Researcher: What is the target, and where does the binder sit on it?

Modeller: It is a VapC family toxin from a type II toxin-antitoxin system. The binder, a nanobody, meets a largely helical surface with hydrophobic residues in the middle and charged ones around them. All the structures and outcomes here are computed: each effect on binding is a judgement from how a prediction model rates the interface, not a measurement.

Researcher: The target sequence is: MIGLDTNVVVRYLVQDDPRQSPIASALIEDLTEADPGYLSLVTVVEVYWVLRRAYKVPGARCVEVLNGLLDARELRVERDEVVRSALAECRSGVDFADAVIAELGRAAGCQRTETFDRRAARHHAMHLIDEGAAAPNRPEPAATSSTSSEKTGLASTTAPVHTRTSG

The starting nanobody, our first parent, is: DVQLVESGGGLVQPGGSLRLSCAASESISSILTLAWYRQGPGEQRELVAVIYFLGKTEYADSVKGRFTISRDNAKNMVYLLMSNLRPEDTAVYYCNRKNKGPWGQGTQVTVSS

Modelled complex:
Amino acid sequence: MIGLDTNVVVRYLVQDDPRQSPIASALIEDLTEADPGYLSLVTVVEVYWVLRRAYKVPGARCVEVLNGLLDARELRVERDEVVRSALAECRSGVDFADAVIAELGRAAGCQRTETFDRRAARHHAMHLIDEGAAAPNRPEPAATSSTSSEKTGLASTTAPVHTRTSG
Amino acid sequence: DVQLVESGGGLVQPGGSLRLSCAASESISSILTLAWYRQGPGEQRELVAVIYFLGKTEYADSVKGRFTISRDNAKNMVYLLMSNLRPEDTAVYYCNRKNKGPWGQGTQVTVSS
Repeated sequence: MIGLDTNVVVRYLVQDDPRQSPIASALIEDLTEADPGYLSLVTVVEVYWVLRRAYKVPGARCVEVLNGLLDARELRVERDEVVRSALAECRSGVDFADAVIAELGRAAGCQRTETFDRRAARHHAMHLIDEGAAAPNRPEPAATSSTSSEKTGLASTTAPVHTRTSG
Repeated sequence: DVQLVESGGGLVQPGGSLRLSCAASESISSILTLAWYRQGPGEQRELVAVIYFLGKTEYADSVKGRFTISRDNAKNMVYLLMSNLRPEDTAVYYCNRKNKGPWGQGTQVTVSS
């Protein structure tokens, strides 16, 4: 059994690189049920994100692709039950990464997952934090922290926790 | 095992068209790569067309511009639209997962004046 990195899976699915895509195809097509490829949960989430953001693949199409990967006998997916539940929630408009976070929280025995994101809170296991009524204002001592954003993307209320760009 | 059954072959004049169909016994949504192959008299089976899950297609040089592969996951169907047919396109055509067996019965295409 061999592990498959995000870029191998993406080169196979997209077929956009004249050198790497044939190599990825040969590798994946040689897999069998007895000697499968392994996809970690992180790889699955990255594949979804890359298809959505870099390749502009519609969300419904990404869900079909990931269900296809789950159903392929030559592939083993980490926590495939979590991935399937998360993909089912995408049909309700929940982002896949948020659905995975919520489903992992449930599997760990969490009562709920707290979020600031209204879209994520569409998931039945997520709870939208009320920013306006529950937070007391307390003055804090002035703190000198050199806060340079480590990435050019600002920390916004919509920034995903997993902002890794492969490629 | 998903069974794939080919149909739509027949006798056609040169320059004619045919649409081959491939029906799956189960959902093809689990099959990442689907392909059409052909085997002419006394020849080895050759790859004709490939369709990947995201819809990217590849063709043998001999059929490029004349043949179109497509898949319909909702209907569990794969198609090969063949246009401007030539006598050298005469073969038994097979639908399968790329580089996977077993093979079906195929469908005969004969291009003859």

Numbering runs sequentially along each chain, without an antibody scheme. The first candidate changes the nanobody's CDR1 with Leu32Thr. How does it fare?

Modeller: It is expected to be a weaker binder. Leu32 rests against target Tyr12 and Leu69, whereas threonine only grazes Tyr12 and Glu74. The binder's Ile31 moves onto target Gly68 and Leu69, but that apparently cannot offset a shorter, more polar side chain beside a hydrophobic patch.

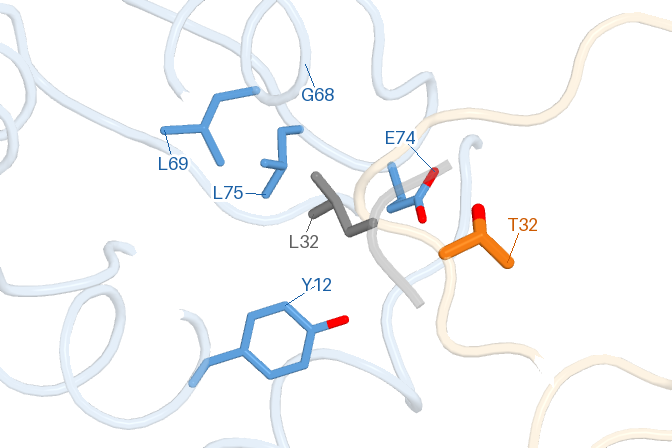
Leu32Thr near target Tyr12, Leu69 and Glu74, with the old side chain gray, the new one orange and target residues blue. Each close-up shows one of several predicted models, with close polar atoms joined by dashes; the description keeps to bonds found in a majority of the models.

Researcher: What about Leu54Phe, in CDR2?

Modeller: Predicted affinity rises sharply, and this becomes the parent. Leucine touches target Leu13, Val14 and Val65; phenylalanine reaches further, to Leu51 and Val57. The larger ring probably fills this hydrophobic pocket more completely. The nanobody also resettles, bringing its Leu32 against target Leu13 and Val65.

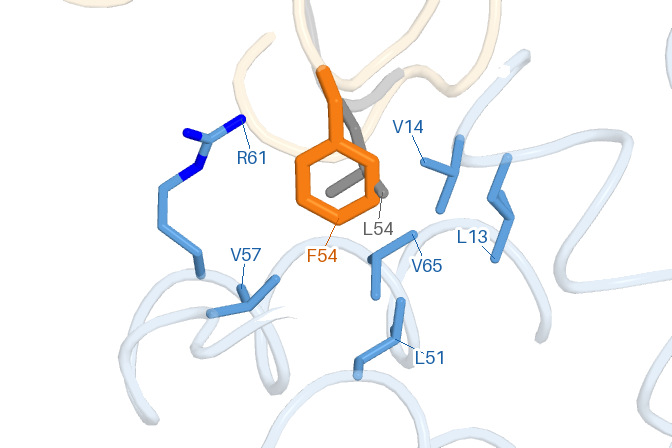
Leu54Phe among target Leu13, Val14, Leu51, Val57 and Val65.

Researcher: And Lys56Leu, further along that loop?

Modeller: The modelled interface deteriorates. Lysine lies along target Gln15 and hydrogen-bonds to its backbone. Leucine keeps the contact but has no donor on its side chain, and the binder's Leu32 also loses target Val65. Either loss may contribute.

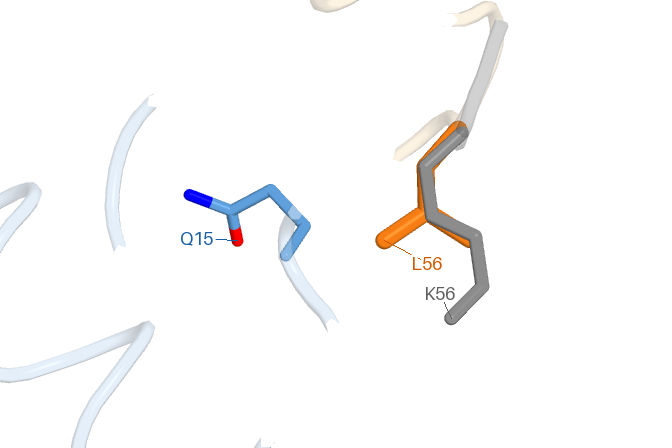
Lys56Leu beside target Gln15.

Researcher: How does Tyr52Arg, also in CDR2, compare?

Modeller: It is far inferior by the score. Arginine keeps tyrosine's contacts with target Tyr12 and Gln15 and adds a salt bridge to Glu29. However, the nanobody moves, and its Leu32 leaves target Leu13, Val65 and Gly68. The new charge pair seems a poor trade for an aromatic ring and that hydrophobic contact.

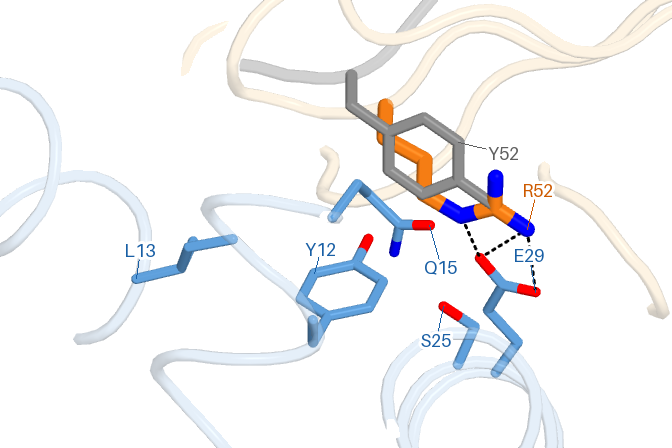
Tyr52Arg with target Tyr12, Gln15 and Glu29.

Researcher: What does Lys100Tyr do in CDR3?

Modeller: Predicted affinity holds about level, so the parent stays. Lysine's salt bridge to target Glu74 gives way to tyrosine leaning on Arg73. The binder's Lys98 also loses its bridge to target Glu29, and Lys56 its hydrogen bond. These polar links may be worth little, since water competes for them, or the ring may compensate.

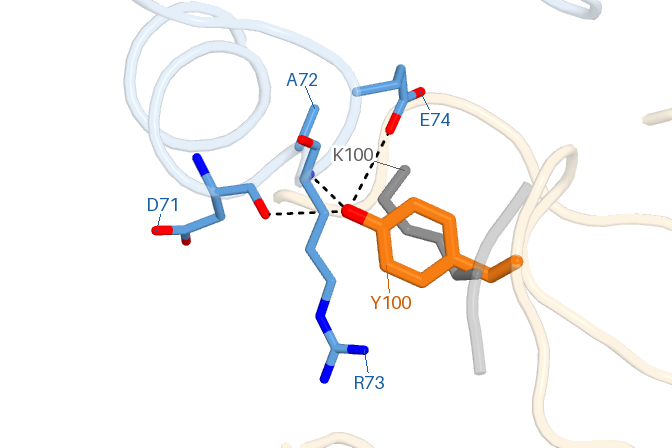
Lys100Tyr near target Arg73 and Glu74.

Researcher: Back in CDR2, what happens with Tyr52Phe?

Modeller: The modelled interface is essentially unchanged, and the change is not kept. Phenylalanine meets target Tyr12 and Gln15 just as tyrosine does, which suggests that the ring matters more than its hydroxyl.

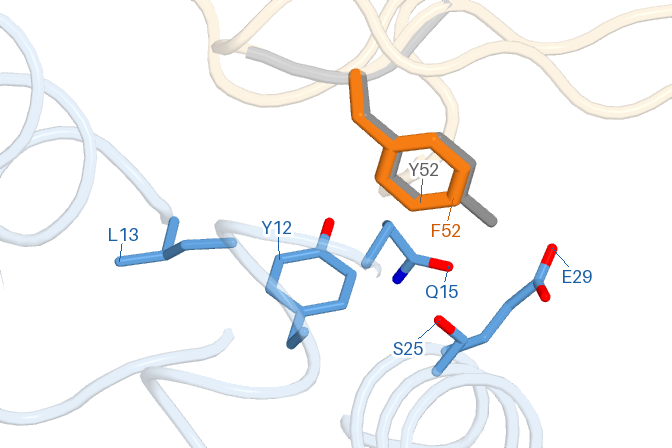
Tyr52Phe next to target Tyr12 and Gln15.

Researcher: And its neighbour, with Phe53Val?

Modeller: This candidate is expected to be a stronger binder, and it is the new parent. Valine retains the backbone hydrogen bond to target Arg61 and the contact with Val65, while giving up the ring's contacts with Arg61 and Glu64. The binder's Ser29 now hydrogen-bonds to both of those, and its Thr33 rests against target Tyr12. Removing bulk plausibly lets CDR1 come closer, even though the binder's Asp1 loses its salt bridge to target Arg73 and Lys56 its hydrogen bond.

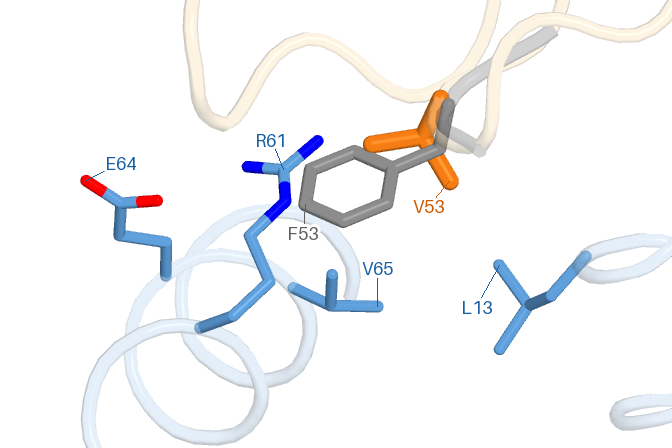
Phe53Val with target Arg61, Glu64 and Val65.

Researcher: What comes of Lys56Gly on this parent?

Modeller: It is about equal by the score and is not carried forward. Glycine hardly reaches target Gln15, but lysine in this parent only rests against it, with no hydrogen bond left to lose. That may be why this differs from Lys56Leu.

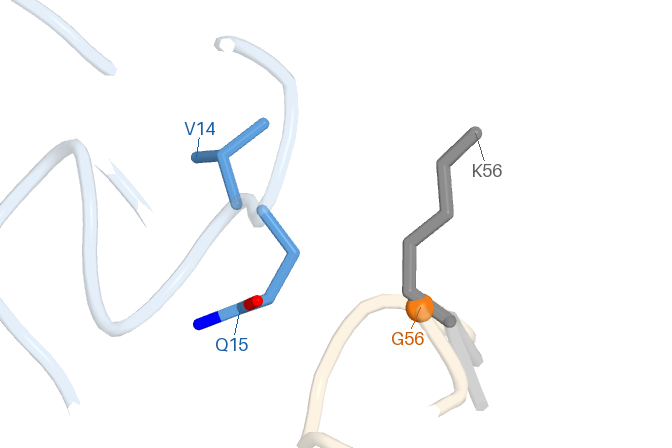
Lys56Gly near target Val14 and Gln15.

Researcher: How about Phe54Thr?

Modeller: Predicted affinity falls steeply. Threonine hydrogen-bonds to the backbone of target Leu13 and, through its own backbone, to Arg61, but it abandons Val14, Leu51 and Val57. The nanobody shifts, and its Ser29 loses its bonds. Polar contacts at the rim apparently cannot replace a filled pocket.

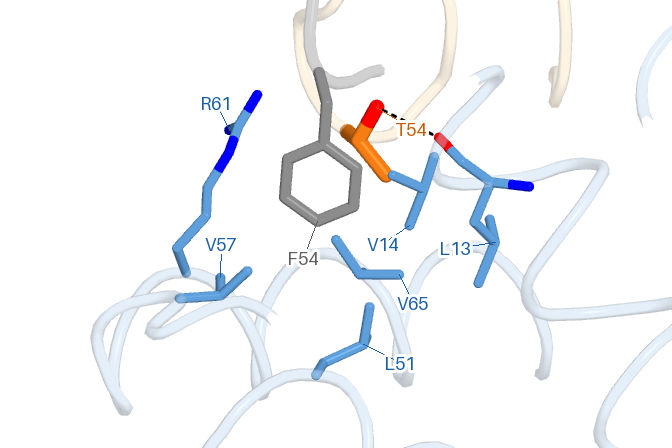
Phe54Thr among target Leu13, Val14, Leu51, Val57 and Arg61.

Researcher: And Phe54Leu, which restores the starting residue?

Modeller: The modelled interface deteriorates. Leucine holds target Leu13, Val14 and Val65 and touches Arg61, but falls short of Leu51 and Val57. Again the nanobody moves and its Ser29 lets go. The penalty is smaller than threonine's, consistent with a pocket that rewards both hydrophobicity and reach.

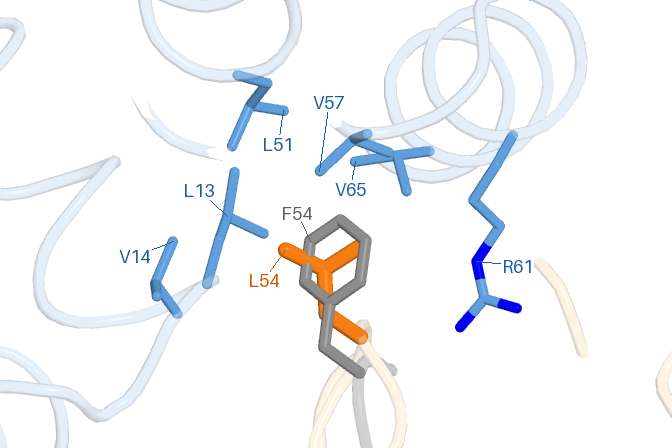
Phe54Leu with target Leu13, Val14, Leu51, Val57 and Val65.

Researcher: Returning to CDR1, what does Leu32Phe give?

Modeller: It is expected to bind about as well as the parent, which stays. Leucine nestles against target Tyr12, Leu13, Gly68 and Leu69, while phenylalanine merely brushes Tyr12, Ala72 and Glu74. The nanobody repositions, trading Ser29's bonds for new ones from its Ser29, Ser30 and Ile31 to target Gly68, Glu64 and Tyr12. Those may compensate, though the contacts alone do not explain the tie.

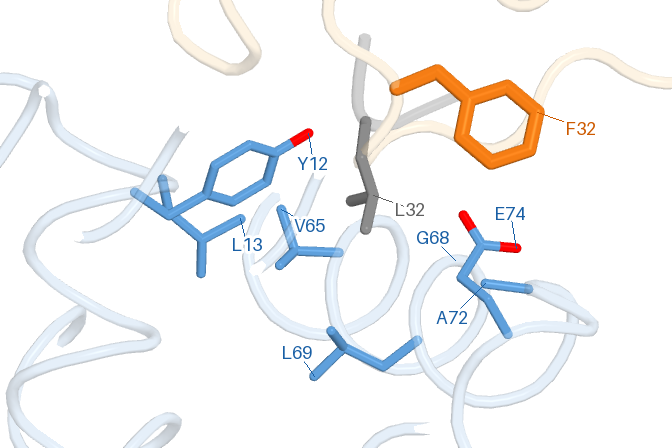
Leu32Phe near target Tyr12, Leu13, Leu69, Ala72 and Glu74.

Researcher: What is the outcome for Ser29Ile, in the same loop?

Modeller: It is expected to be a much weaker binder. Serine bonds to target Glu64 and, through its backbone, to Arg61; isoleucine finds no lasting partner. The nanobody moves, and its Leu32 loses target Tyr12, Leu13 and Gly68. A branched, nonpolar side chain probably fits badly against this charged edge.

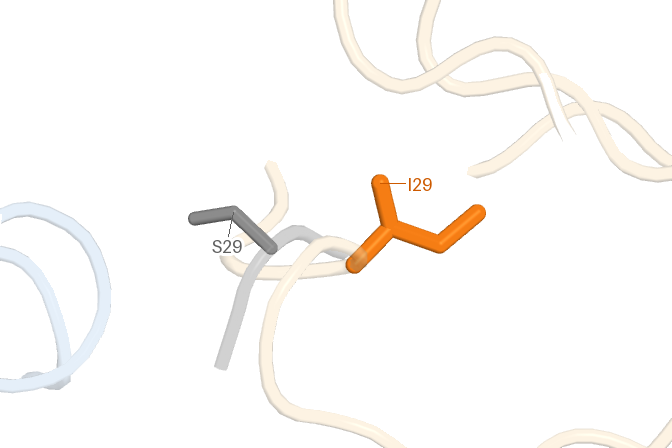
Ser29Ile, with the old binder laid onto the new pose and no target residue close enough to be drawn.

Researcher: And Ser29Arg?

Modeller: Predicted affinity stays much the same, so serine remains. Arginine preserves the backbone bond to target Arg61 and forms a salt bridge with Glu64, but also brings its positive charge near Arg61. Attraction and repulsion may cancel. Size alone is therefore unlikely to explain isoleucine's penalty.

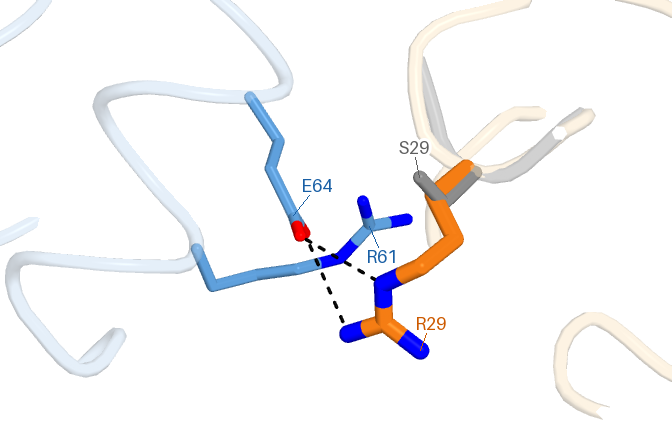
Ser29Arg with target Arg61 and Glu64.

Researcher: Next door, what about Ser30Asn?

Modeller: The candidate is level by the score and is set aside. Asparagine keeps serine's contact with target Glu64 and adds a hydrogen bond to target Asp71. Meanwhile the binder's framework Arg71 comes close to target Arg61, and those like charges may offset any gain.

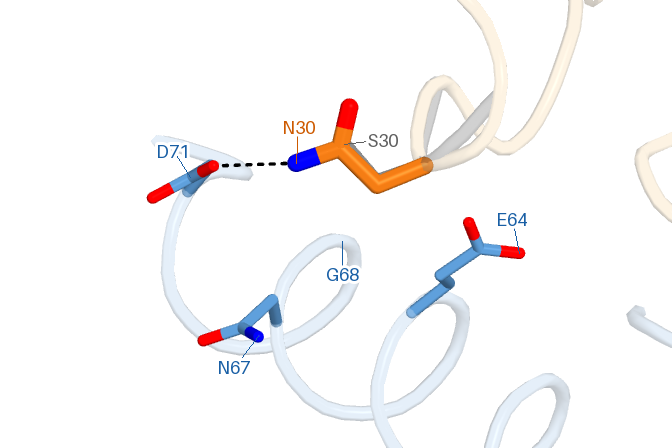
Ser30Asn near target Glu64 and Asp71.

Researcher: What follows from Tyr52Pro in CDR2?

Modeller: The modelled interface deteriorates severely. In this parent, tyrosine lies against target Tyr12 and Gln15 and hydrogen-bonds to Ser25. With proline, the model cannot place the nanobody reliably, so there are no contacts to compare. Proline removes the aromatic ring and constrains the backbone, which may distort the loop.

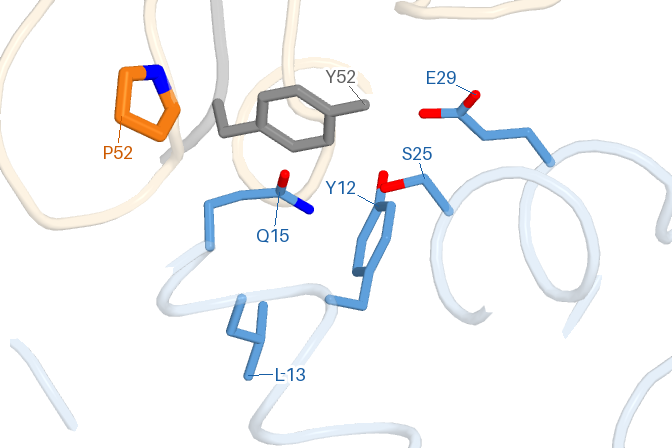
Tyr52Pro with target Tyr12, Gln15 and Ser25.

Researcher: And Phe54Pro?

Modeller: Predicted affinity falls a long way, and here too the docking is uncertain. Proline presumably cannot reach target Leu51 and Val57 as phenylalanine does, and it may also bend CDR2 out of shape.

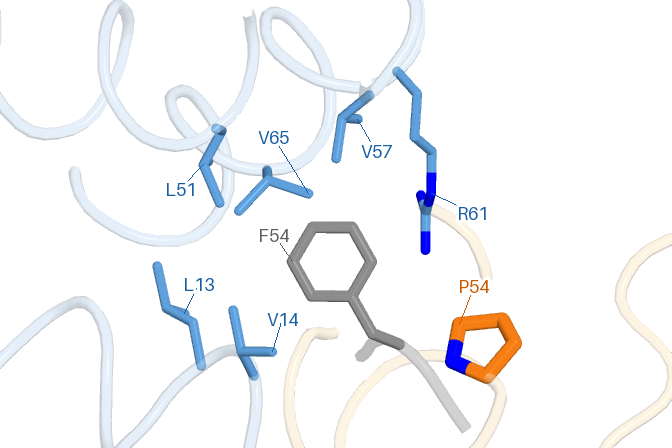
Phe54Pro laid onto the parent's pose, among target Leu13, Val14, Leu51, Val57 and Val65.

Researcher: How does Leu32Arg fare in CDR1?

Modeller: It is inferior by the score. Arginine hydrogen-bonds to target Tyr12 and forms salt bridges with Glu29 and Glu74, but leaves leucine's hydrophobic patch. The nanobody shifts, its Ile31 takes over part of that patch, and its Ser29 loses its bonds. Alongside threonine and phenylalanine, this suggests that the position prefers a sizeable nonpolar residue.

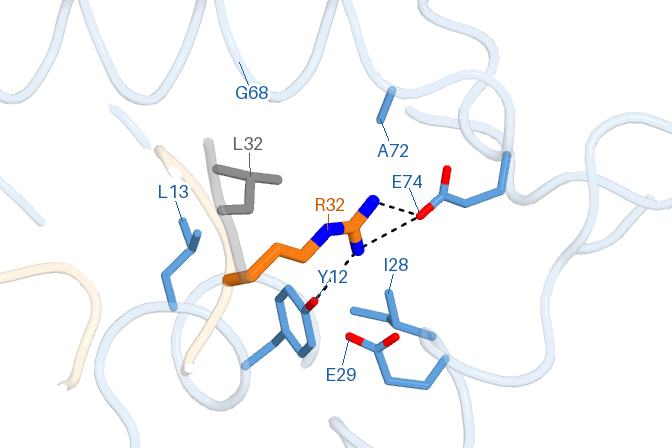
Leu32Arg with target Tyr12, Leu13, Glu29 and Glu74.

Researcher: Which design comes out best overall?

Modeller: The one carrying Phe53Val+Leu54Phe. It is expected to be a much stronger binder than the start, and its interface is predicted with confidence. Its sequence is: DVQLVESGGGLVQPGGSLRLSCAASESISSILTLAWYRQGPGEQRELVAVIYVFGKTEYADSVKGRFTISRDNAKNMVYLLMSNLRPEDTAVYYCNRKNKGPWGQGTQVTVSS

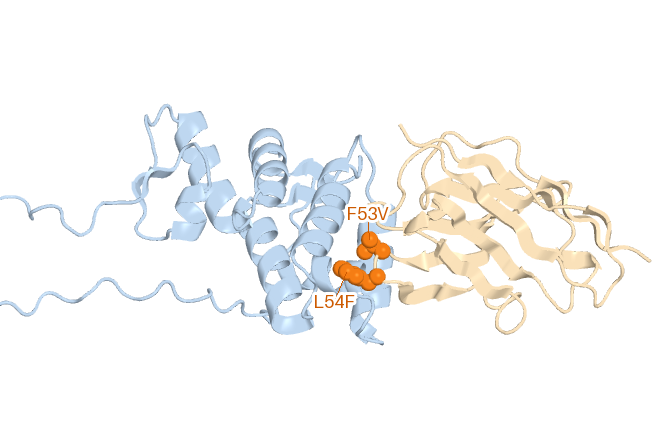
The whole final complex, with the target pale blue, the binder pale orange and the side chains that differ from the start as orange spheres.

Researcher: So what does this target want from a binder?

Modeller: Above all, the predictions favor a large hydrophobic ring at binder position 54, filling the pocket of target Leu13, Val14, Leu51, Val57 and Val65. Beside it, they prefer compact valine to phenylalanine at 53, and an aromatic residue at 52 against target Tyr12 and Gln15. In CDR1, they favor a sizeable nonpolar residue at 32, and a polar one at 29 that can engage target Glu64. Binder positions 30 and 100 look more tolerant, as does 56 once its hydrogen bond is gone.

The predictions argue against proline at 52 or 54, smaller residues at 54, isoleucine at 29, threonine at 32, and arginine at 32 or 52. New salt bridges bring no predicted gain in these candidates, and are best avoided where they come at the expense of hydrophobic contact.